Nanobody changes at the interface with succinate dehydrogenase assembly factor 3

The target is succinate dehydrogenase assembly factor 3 from Paramecium: MDQLKGIGMQVFYTILKQHRRKLRPEMRILGDAYVKEEFRQAHQKANQEQYIEFLKRWAIYIEELDKSKQIGRDLTSEEKALLNEDQIDNLAKLKEFSKQQKSE

The starting nanobody, numbered sequentially rather than by an antibody scheme: EVQLVESGGGLVQPGGSLRLSCAASGFTFSNYAMSWVRQAPGKGLEWIGRITEFGNTYYNPSLKSLVTISRDNSKNTLYLQMNSLRAEDTATYYCARDRYGSFNQTVEALDYWGQGTTVTVSS

A model of the two together, with the target as the first chain:
Amino acid sequence: MDQLKGIGMQVFYTILKQHRRKLRPEMRILGDAYVKEEFRQAHQKANQEQYIEFLKRWAIYIEELDKSKQIGRDLTSEEKALLNEDQIDNLAKLKEFSKQQKSE
Amino acid sequence: EVQLVESGGGLVQPGGSLRLSCAASGFTFSNYAMSWVRQAPGKGLEWIGRITEFGNTYYNPSLKSLVTISRDNSKNTLYLQMNSLRAEDTATYYCARDRYGSFNQTVEALDYWGQGTTVTVSS
């Protein structure tokens, strides 16, 4: 668990760095507050399995921030290589659902 | 396979209260955030709110005073408490598994959905 929390702190600082690179100042304030609270809660409450899943979701968030100013473009082959099958499948399902909602 | 089953919908009088339940199976419920979404007849989807695996809640600002989301990880169950219901709250209510990673995303972050339960607010 301690080794895993060390990895989590690296992910956390990466998120804050990306917020400075990718977000407008007002969104940065909100994003920083959000991620600080979520990591505080995870460090206090998560078992190992929960923490691994938590970090996987934040890794997806980092990748989404890196891709563009907004979400929704198709992934490049390099970006897909960074995601596991579940992450790729979930993105495909979300894109399909979004098409259905626009047609209504 | 992931399954989410909503229950507790029905007819309720204006001003009344109702508690919806969502039974989860096919995944480790305690590892995931969960959301509630509703769709009124002839309208688009409206995100109600989310609760994280750690118990933090985030609400649609327009609904915040009307709803409370809670969960019981020991029962694999998500709850939506609604109070002071109005005719405009008539909708189909869905629970969904939430992979939230962006604070800007609501409906876009939902990967598995229940079938929905219908709430009708009418005298």
């Amino acid at each position: 668990m301690d080794q895993l929390k060390g990895i989590g702190m690296q992910v956390f600082y990466t998120i804050l760095k990306q917020h400075r690179r990718k977000l407008r100042p007002e969104m940065r304030i909100l994003g920083d507050a959000y991620v600080k609270e979520e990591f505080r809660q995870a460090h206090q409450k998560a078992n190992q399995e929960q923490y691994i899943e938590f970090l996987k979701r934040w890794a997806i968030y980092i990748e989404e921030l890196d891709k563009s100013k907004q979400i929704g473009r198709d992934l490049t082959s390099e970006e897909k290589a960074l995601l596991n099958e579940d992450q790729i499948d979930n993105l495909a399902k979300l894109k399909e659902f979004s098409k259905q909602q626009k047609s209504e | 396979e992931v399954q989410l089953v909503e229950s507790g919908g029905g007819l309720v009088q204006p001003g009344g209260s109702l508690r919806l339940s969502c039974a989860a199976s096919g995944f480790t419920f305690s590892n995931y955030a969960m959301s509630w979404v509703r769709q009124a007849p002839g309208k688009g989807l409206e995100w109600i709110g989310r609760i994280t695996e750690f118990g933090n809640t985030y609400y649609n600002p327009s609904l915040k005073s009307l709803v409370t989301i809670s969960r019981d990880n020991s029962k694999n169950t998500l709850y939506l408490q609604m109070n002071s219901l109005r005719a405009e709250d008539t909708a189909t209510y869905y629970c969904a598994r939430d992979r939230y990673g962006s604070f800007n995303q609501t409906v876009e972050a939902l990967d598995y959905w229940g079938q929905g339960t219908t709430v009708t607010v009418s005298s």

Every structure and outcome here is computed, so effects on binding are plausible estimates, not measurements.

1. What does Asn56Phe in CDR2 do to the starting design? Prediction: The mutant ranks worse, so the start remains the running best. Asn56 hydrogen-bonds to target Glu38 and rests against target Gln41, whereas the mutant cannot be placed reliably on the target. A bulky, nonpolar ring probably fits poorly beside these polar side chains.

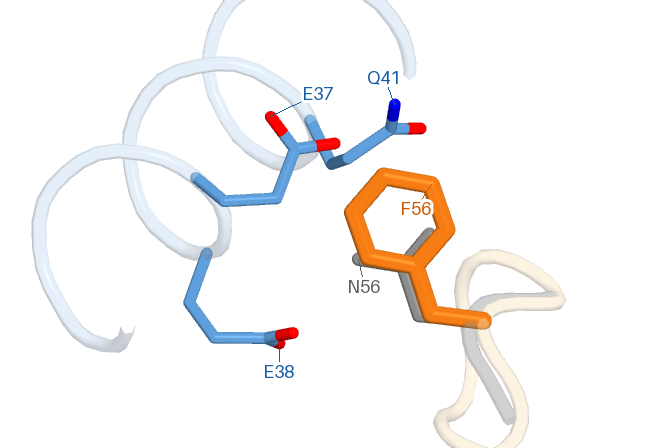
Asn56Phe, with the old side chain in gray, the new one in orange, and target Glu37, Glu38 and Gln41 in blue. In every panel, a dashed line is a polar contact in that particular model; the text follows the consensus of the predictions, so the two can differ.

2. How does Asn31Asp+Thr52Tyr+Glu108Asp, with a change in each CDR, compare? Prediction: It ranks far worse, and no dependable binding position emerges. In the running best, Asn31 lies against target Glu49, Gln50 and Glu53, Thr52 grazes target Glu38, and Glu108 has no lasting contact. Aspartate may be repelled by the target's glutamates, and tyrosine may crowd the interface, but their effects cannot be separated.

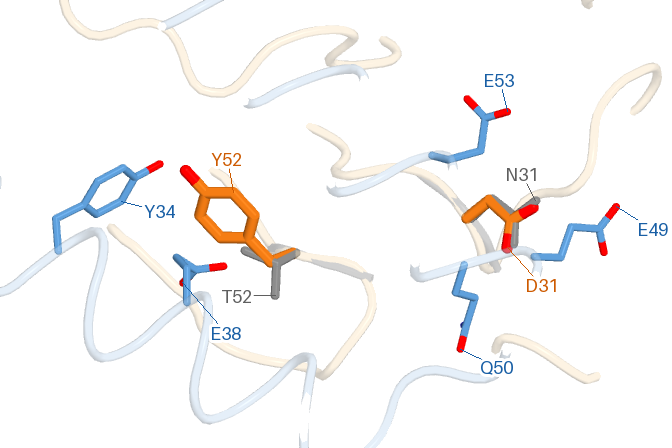
Asn31Asp and Thr52Tyr with target Tyr34, Glu38, Glu49, Gln50 and Glu53.

3. What follows from Glu53Arg+Asn56Pro+Arg99Gly, in CDR2 and CDR3? Prediction: This combination ranks far worse, and its placement is uncertain. It removes the side chains that form salt bridges from binder Glu53 to target Arg57 and from binder Arg99 to target Glu64, along with Asn56's hydrogen bond. Arginine facing arginine is a plausible problem, as is proline distorting CDR2, though no single change can be blamed.

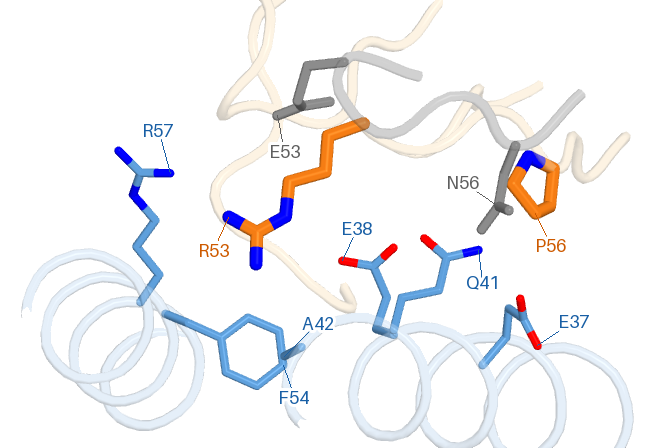
Glu53Arg and Asn56Pro with target residues including Glu38, Gln41 and Arg57.

4. Where does Gln105Tyr in CDR3 place? Prediction: It ranks about the same and is not kept. Gln105 only brushes target Glu64 and Ile71. The binder shifts, and the tyrosine finds no stable partner, which suggests that this side chain contributes little to the interface.

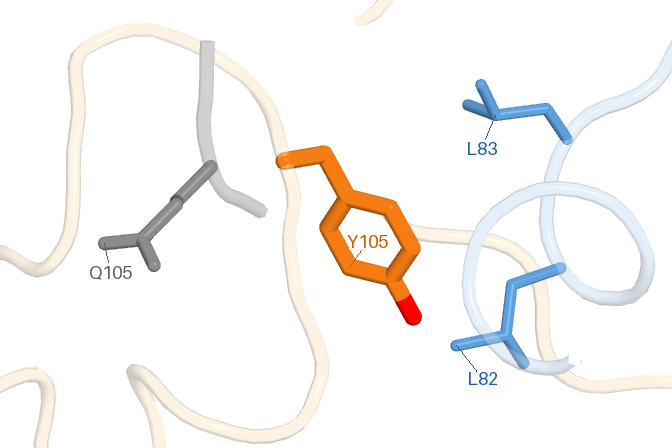
Gln105Tyr with target Leu82 and Leu83.

5. How does Ser102Asn in CDR3 fare? Prediction: The mutant ranks roughly level with the running best, so serine stays. Either small polar residue sits against target Tyr61. The binder moves and loses the salt bridge from its Arg99 to target Glu64, apparently at little net cost.

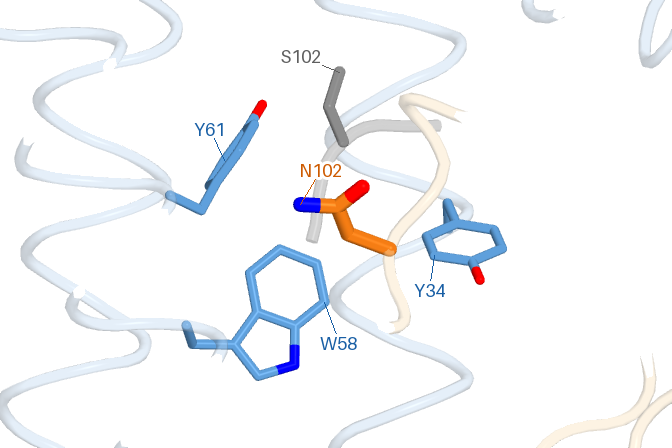
Ser102Asn with target Tyr34, Trp58 and Tyr61.

6. What is the effect of Ala109Ser, late in CDR3? Prediction: The rank is essentially unchanged, and alanine is retained. Although the binder's position shifts, neither residue holds a contact with the target, so the added hydroxyl seems to have nothing there to bond with.

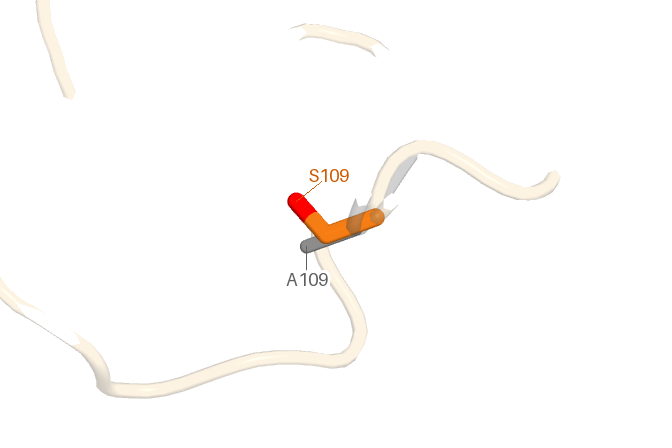
Ala109Ser, with no target residue near enough to show.

7. What happens with Tyr32Asn in CDR1? Prediction: It ranks on a par with the running best and is set aside. Tyr32 only skims target Glu53, and asparagine makes no regular contact once the binder readjusts. The aromatic ring appears to do little for this interface.

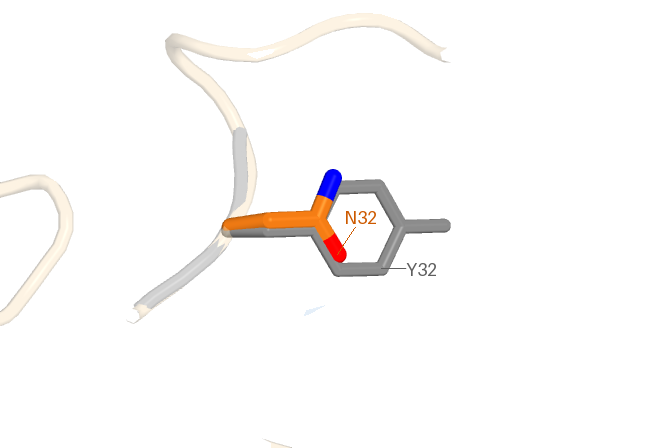
Tyr32Asn, with no target residue close enough to draw.

8. How does Phe54Leu in CDR2 compare? Prediction: Leucine ranks worse and is dropped. Binder Phe54 nestles among target Gln41, Ala42, Lys45, Ala46, Gln50 and Phe54, with a backbone hydrogen bond to Lys45. The mutant has no trustworthy placement. Leucine is also hydrophobic, but probably lacks the reach and broad, flat face needed to fill this pocket.

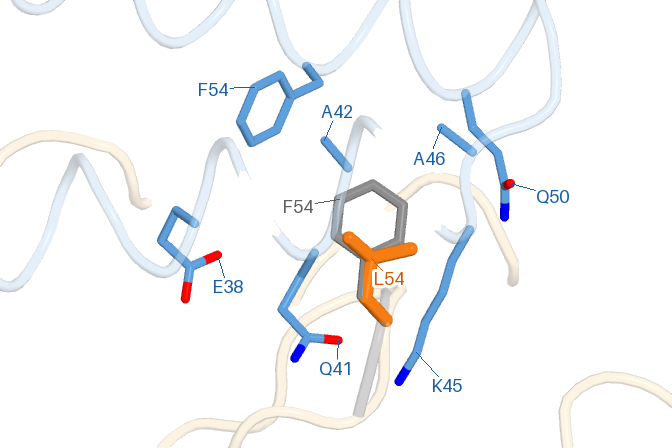
Phe54Leu with target residues including Gln41, Lys45, Gln50 and Phe54.

9. What does Gly101Pro do in CDR3? Prediction: It ranks better and becomes the running best. Gly101 only brushes target Arg57, Trp58 and Tyr61, whereas proline presses against Arg57 and Trp58. As the binder shifts, its Phe103 takes over from Ser102 against target Tyr61. Proline likely supplies nonpolar surface where glycine leaves a gap, and may also steady the loop.

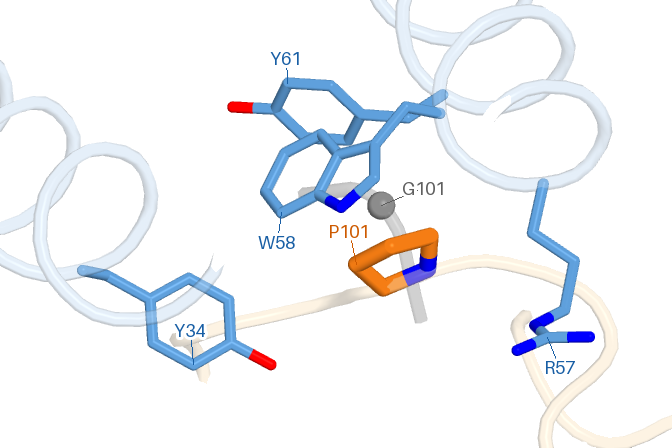
Gly101Pro with target Tyr34, Arg57, Trp58 and Tyr61.

10. How does Ser30Leu+Phe54Pro+Arg99Pro, spanning the CDRs, fare? Prediction: The mutant ranks far worse and cannot be positioned with confidence. In the running best, Ser30 makes a backbone hydrogen bond to target Gln50, binder Phe54 fills its pocket, and Arg99 pairs with target Glu64. Losing the aromatic ring is a reasonable suspect given Phe54Leu, but the other changes may share the cost.

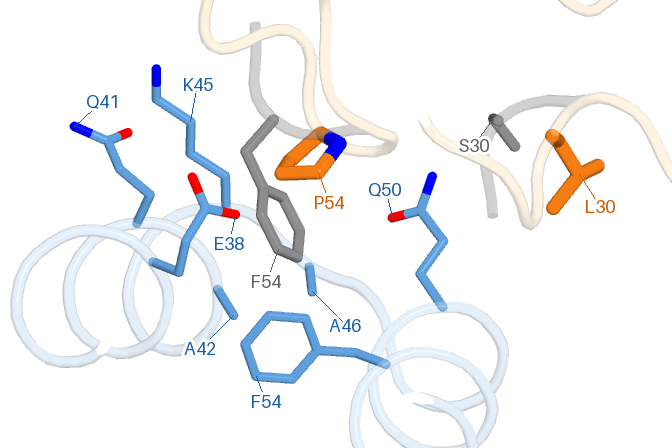
Phe54Pro and Ser30Leu with target residues including Gln41, Lys45, Gln50 and Phe54.

11. Where does Tyr58Lys in CDR2 place? Prediction: It ranks worse, so tyrosine stays. Tyr58 leans on target Tyr34 and hydrogen-bonds to target Glu38. Lysine keeps the Tyr34 contact but loses the bond, and binder Asn31 loses its packing against target Gln50. A well-placed ring and hydroxyl seem to suit this spot better than a flexible positive charge, despite the nearby glutamate.

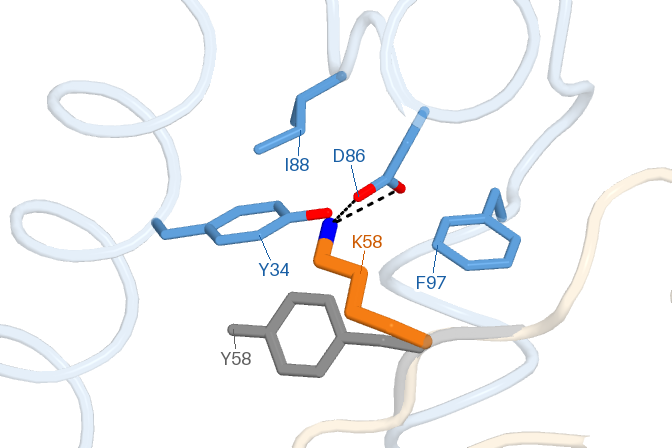
Tyr58Lys with target Tyr34, Asp86, Ile88 and Phe97.

12. What comes of Arg99Ser+Asn104Leu+Ala109Asp, all in CDR3? Prediction: Together they rank about the same and are not carried forward. Ser99 gives up the salt bridge to target Glu64 and merely grazes target Arg57. Leu104 settles against target Met27 and Glu79, where asparagine only skims Arg73 and Glu79, and binder position 109 stays disengaged. The new packing may offset the lost bridge, or neither may matter much.

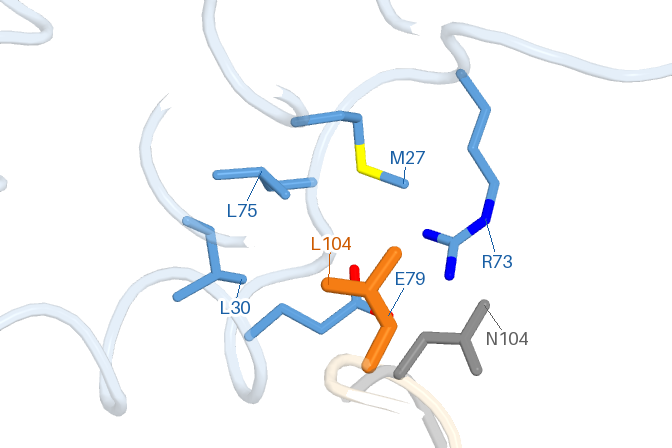
Asn104Leu with target Met27, Leu30, Arg73, Leu75 and Glu79.

13. What is the effect of Ala33Pro in CDR1? Prediction: The mutant ranks better, and Pro33 joins Pro101 in the running best. Alanine has no stable contact, while proline lies against target Arg57. The binder shifts so that its Arg50 hydrogen-bonds to target Tyr34 and its Arg99 meets target Ile60. Hydrogen bonds from binder Phe54 and Asn56 to target Lys45 and Glu38, respectively, are lost, but the new contacts apparently outweigh them.

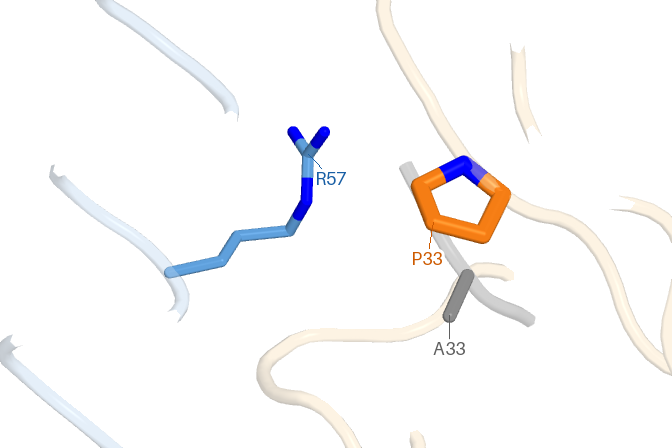
Ala33Pro with target Arg57.

14. How does Pro33Thr at that same position compare? Prediction: Threonine ranks far worse, so proline remains. The contact with target Arg57 disappears and the binder moves, losing Arg50's bond to target Tyr34 and Asn31's packing against target Glu49 and Gln50. The hydrogen bonds of binder Phe54 and Asn56 return without rescuing the rank. This suggests that proline's ring supports a favorable fit well beyond its own contact.

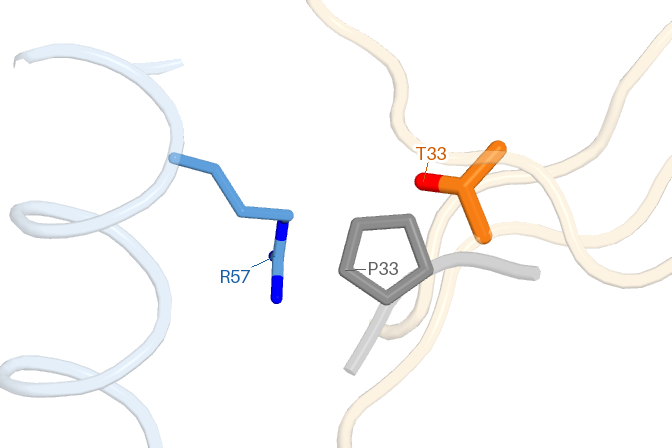
Pro33Thr with target Arg57.

15. What happens with Ser30Thr+Arg99Gly+Asn104Gln, in CDR1 and CDR3? Prediction: This set ranks better and enters the running best. Thr30 preserves the backbone hydrogen bond to target Gln50. Gly99 surrenders the salt bridge to target Glu64 and most contact with target Ile60. Gln104 rests on target Met27, which asparagine hardly reaches. Elsewhere, binder Phe103 gains target Leu23, while binder Tyr100 leaves target Tyr61. CDR3 may fit the hydrophobic surface more closely, but the credit belongs to the whole set.

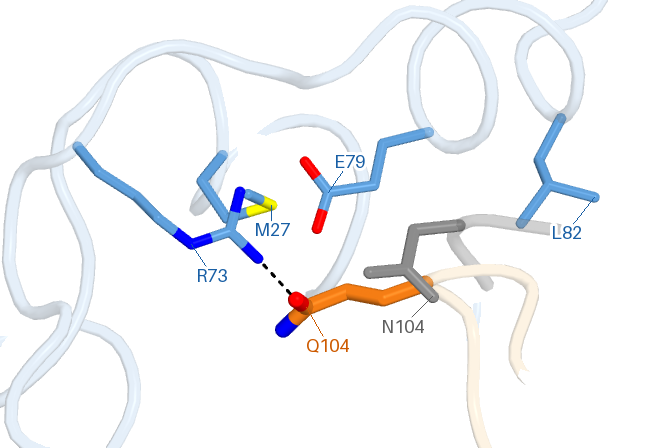
Asn104Gln with target Met27, Arg73, Glu79 and Leu82.

16. What does Asp98Lys do at the start of CDR3? Prediction: It ranks far worse and is discarded. Both residues make only glancing contact with target Arg57, so the contacts do not explain the drop. Reversing the charge might repel that arginine or disturb the loop's own shape.

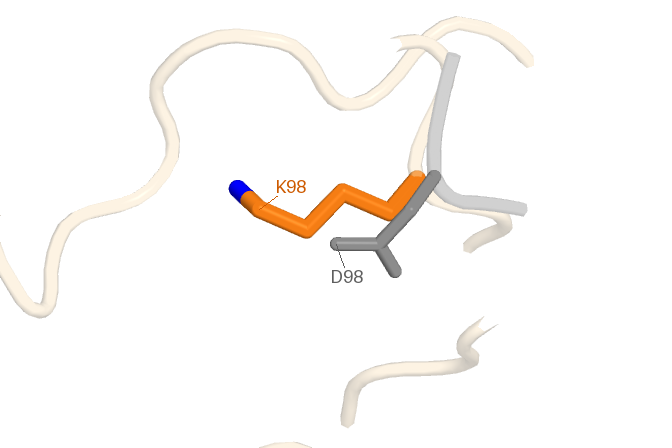
Asp98Lys, with no target residue near enough to show.

17. How does Asn31Arg in CDR1 fare? Prediction: The rank hardly moves, and asparagine stays. In a shifted position, arginine still lies against target Glu49 and Glu53 and keeps the backbone hydrogen bond to target Arg57. It loses asparagine's hydrogen bond to Glu49 and contact with target Gln50. General attraction to the acidic patch may compensate, although no salt bridge appears.

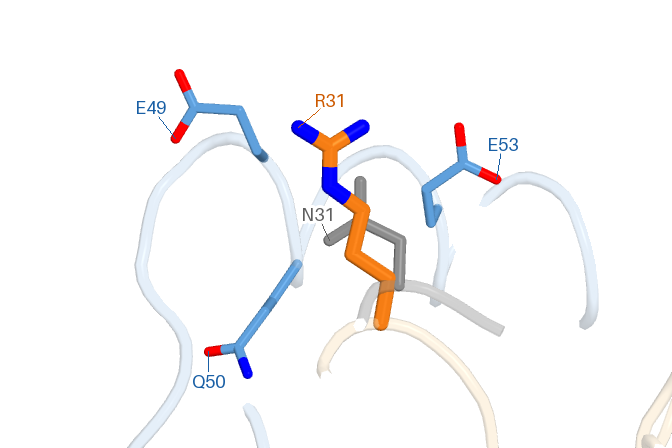
Asn31Arg with target Glu49, Gln50 and Glu53.

18. Where does Arg50Leu+Phe54Trp+Gln105Lys, in CDR2 and CDR3, place? Prediction: It ranks worse, leaving the running best unchanged. Leu50 loses the hydrogen bond to target Tyr34. Trp54 keeps the pocket contacts and adds a hydrogen bond to target Glu38, while binder position 105 remains uninvolved. Binder Thr52 and Phe103 gain contact with target Glu38 and His19, respectively, but Asn31 parts from target Glu53. The binder's own Glu53 also comes close to target Glu38. That repulsion or the lost Tyr34 bond may outweigh the gains, though no change is tested alone.

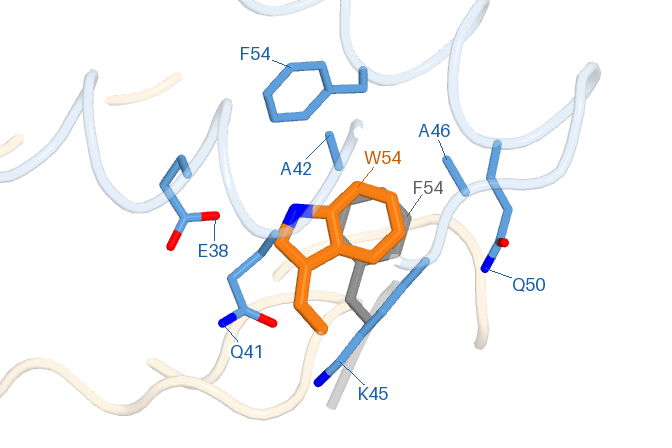
Phe54Trp with target residues including Glu38, Gln41, Lys45 and Phe54.

The best design overall is mutant 15, which carries Ser30Thr+Ala33Pro+Arg99Gly+Gly101Pro+Asn104Gln. It ranks far better than the start, and its interface is predicted with confidence.

Its sequence: EVQLVESGGGLVQPGGSLRLSCAASGFTFTNYPMSWVRQAPGKGLEWIGRITEFGNTYYNPSLKSLVTISRDNSKNTLYLQMNSLRAEDTATYYCARDGYPSFQQTVEALDYWGQGTTVTVSS

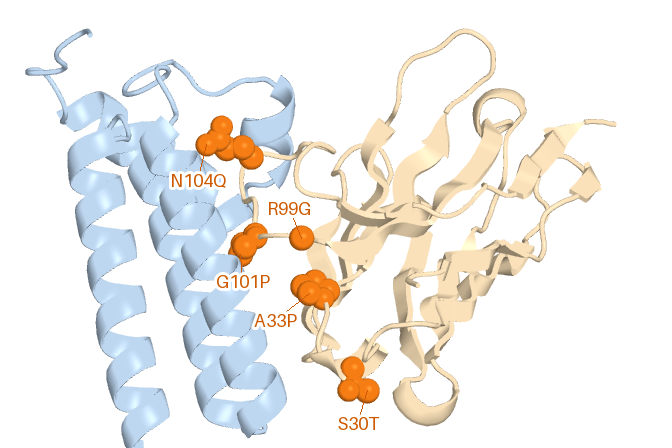
The whole final complex, with the target pale blue, the binder pale orange, and side chains that differ from the start as orange spheres.

Against this target, the predictions favor a binder that surrounds target Arg57. Prolines at binder positions 33 and 101 pack against it, and each improves the rank as a single change. Binder Glu53 supplies an opposite charge, while Asn31 adds a backbone hydrogen bond that arginine can also provide.

They also favor aromatic side chains on the neighboring surfaces. Binder Phe54 fills the pocket around target Ala42 and Phe54, and Tyr58 engages target Tyr34 and Glu38, with binder Arg50 also bonding to Tyr34. In CDR3, Tyr100 lies against target Ile60 and Glu64, and Phe103 covers the hydrophobic patch around target Met27, which Gln104 also meets. The case for Tyr100 and Phe103 rests on modelled contacts alone.

The single changes to avoid, by these predictions, are threonine at binder position 33, leucine at 54, phenylalanine at 56, and lysine at 58 or 98. Placing like charges near target Arg57 or the target's glutamates also looks risky, though that evidence comes mostly from combined changes. Binder positions 32, 102, 105 and 109 tolerate the single changes tried, and the salt bridge from position 99 appears dispensable for predicted binding.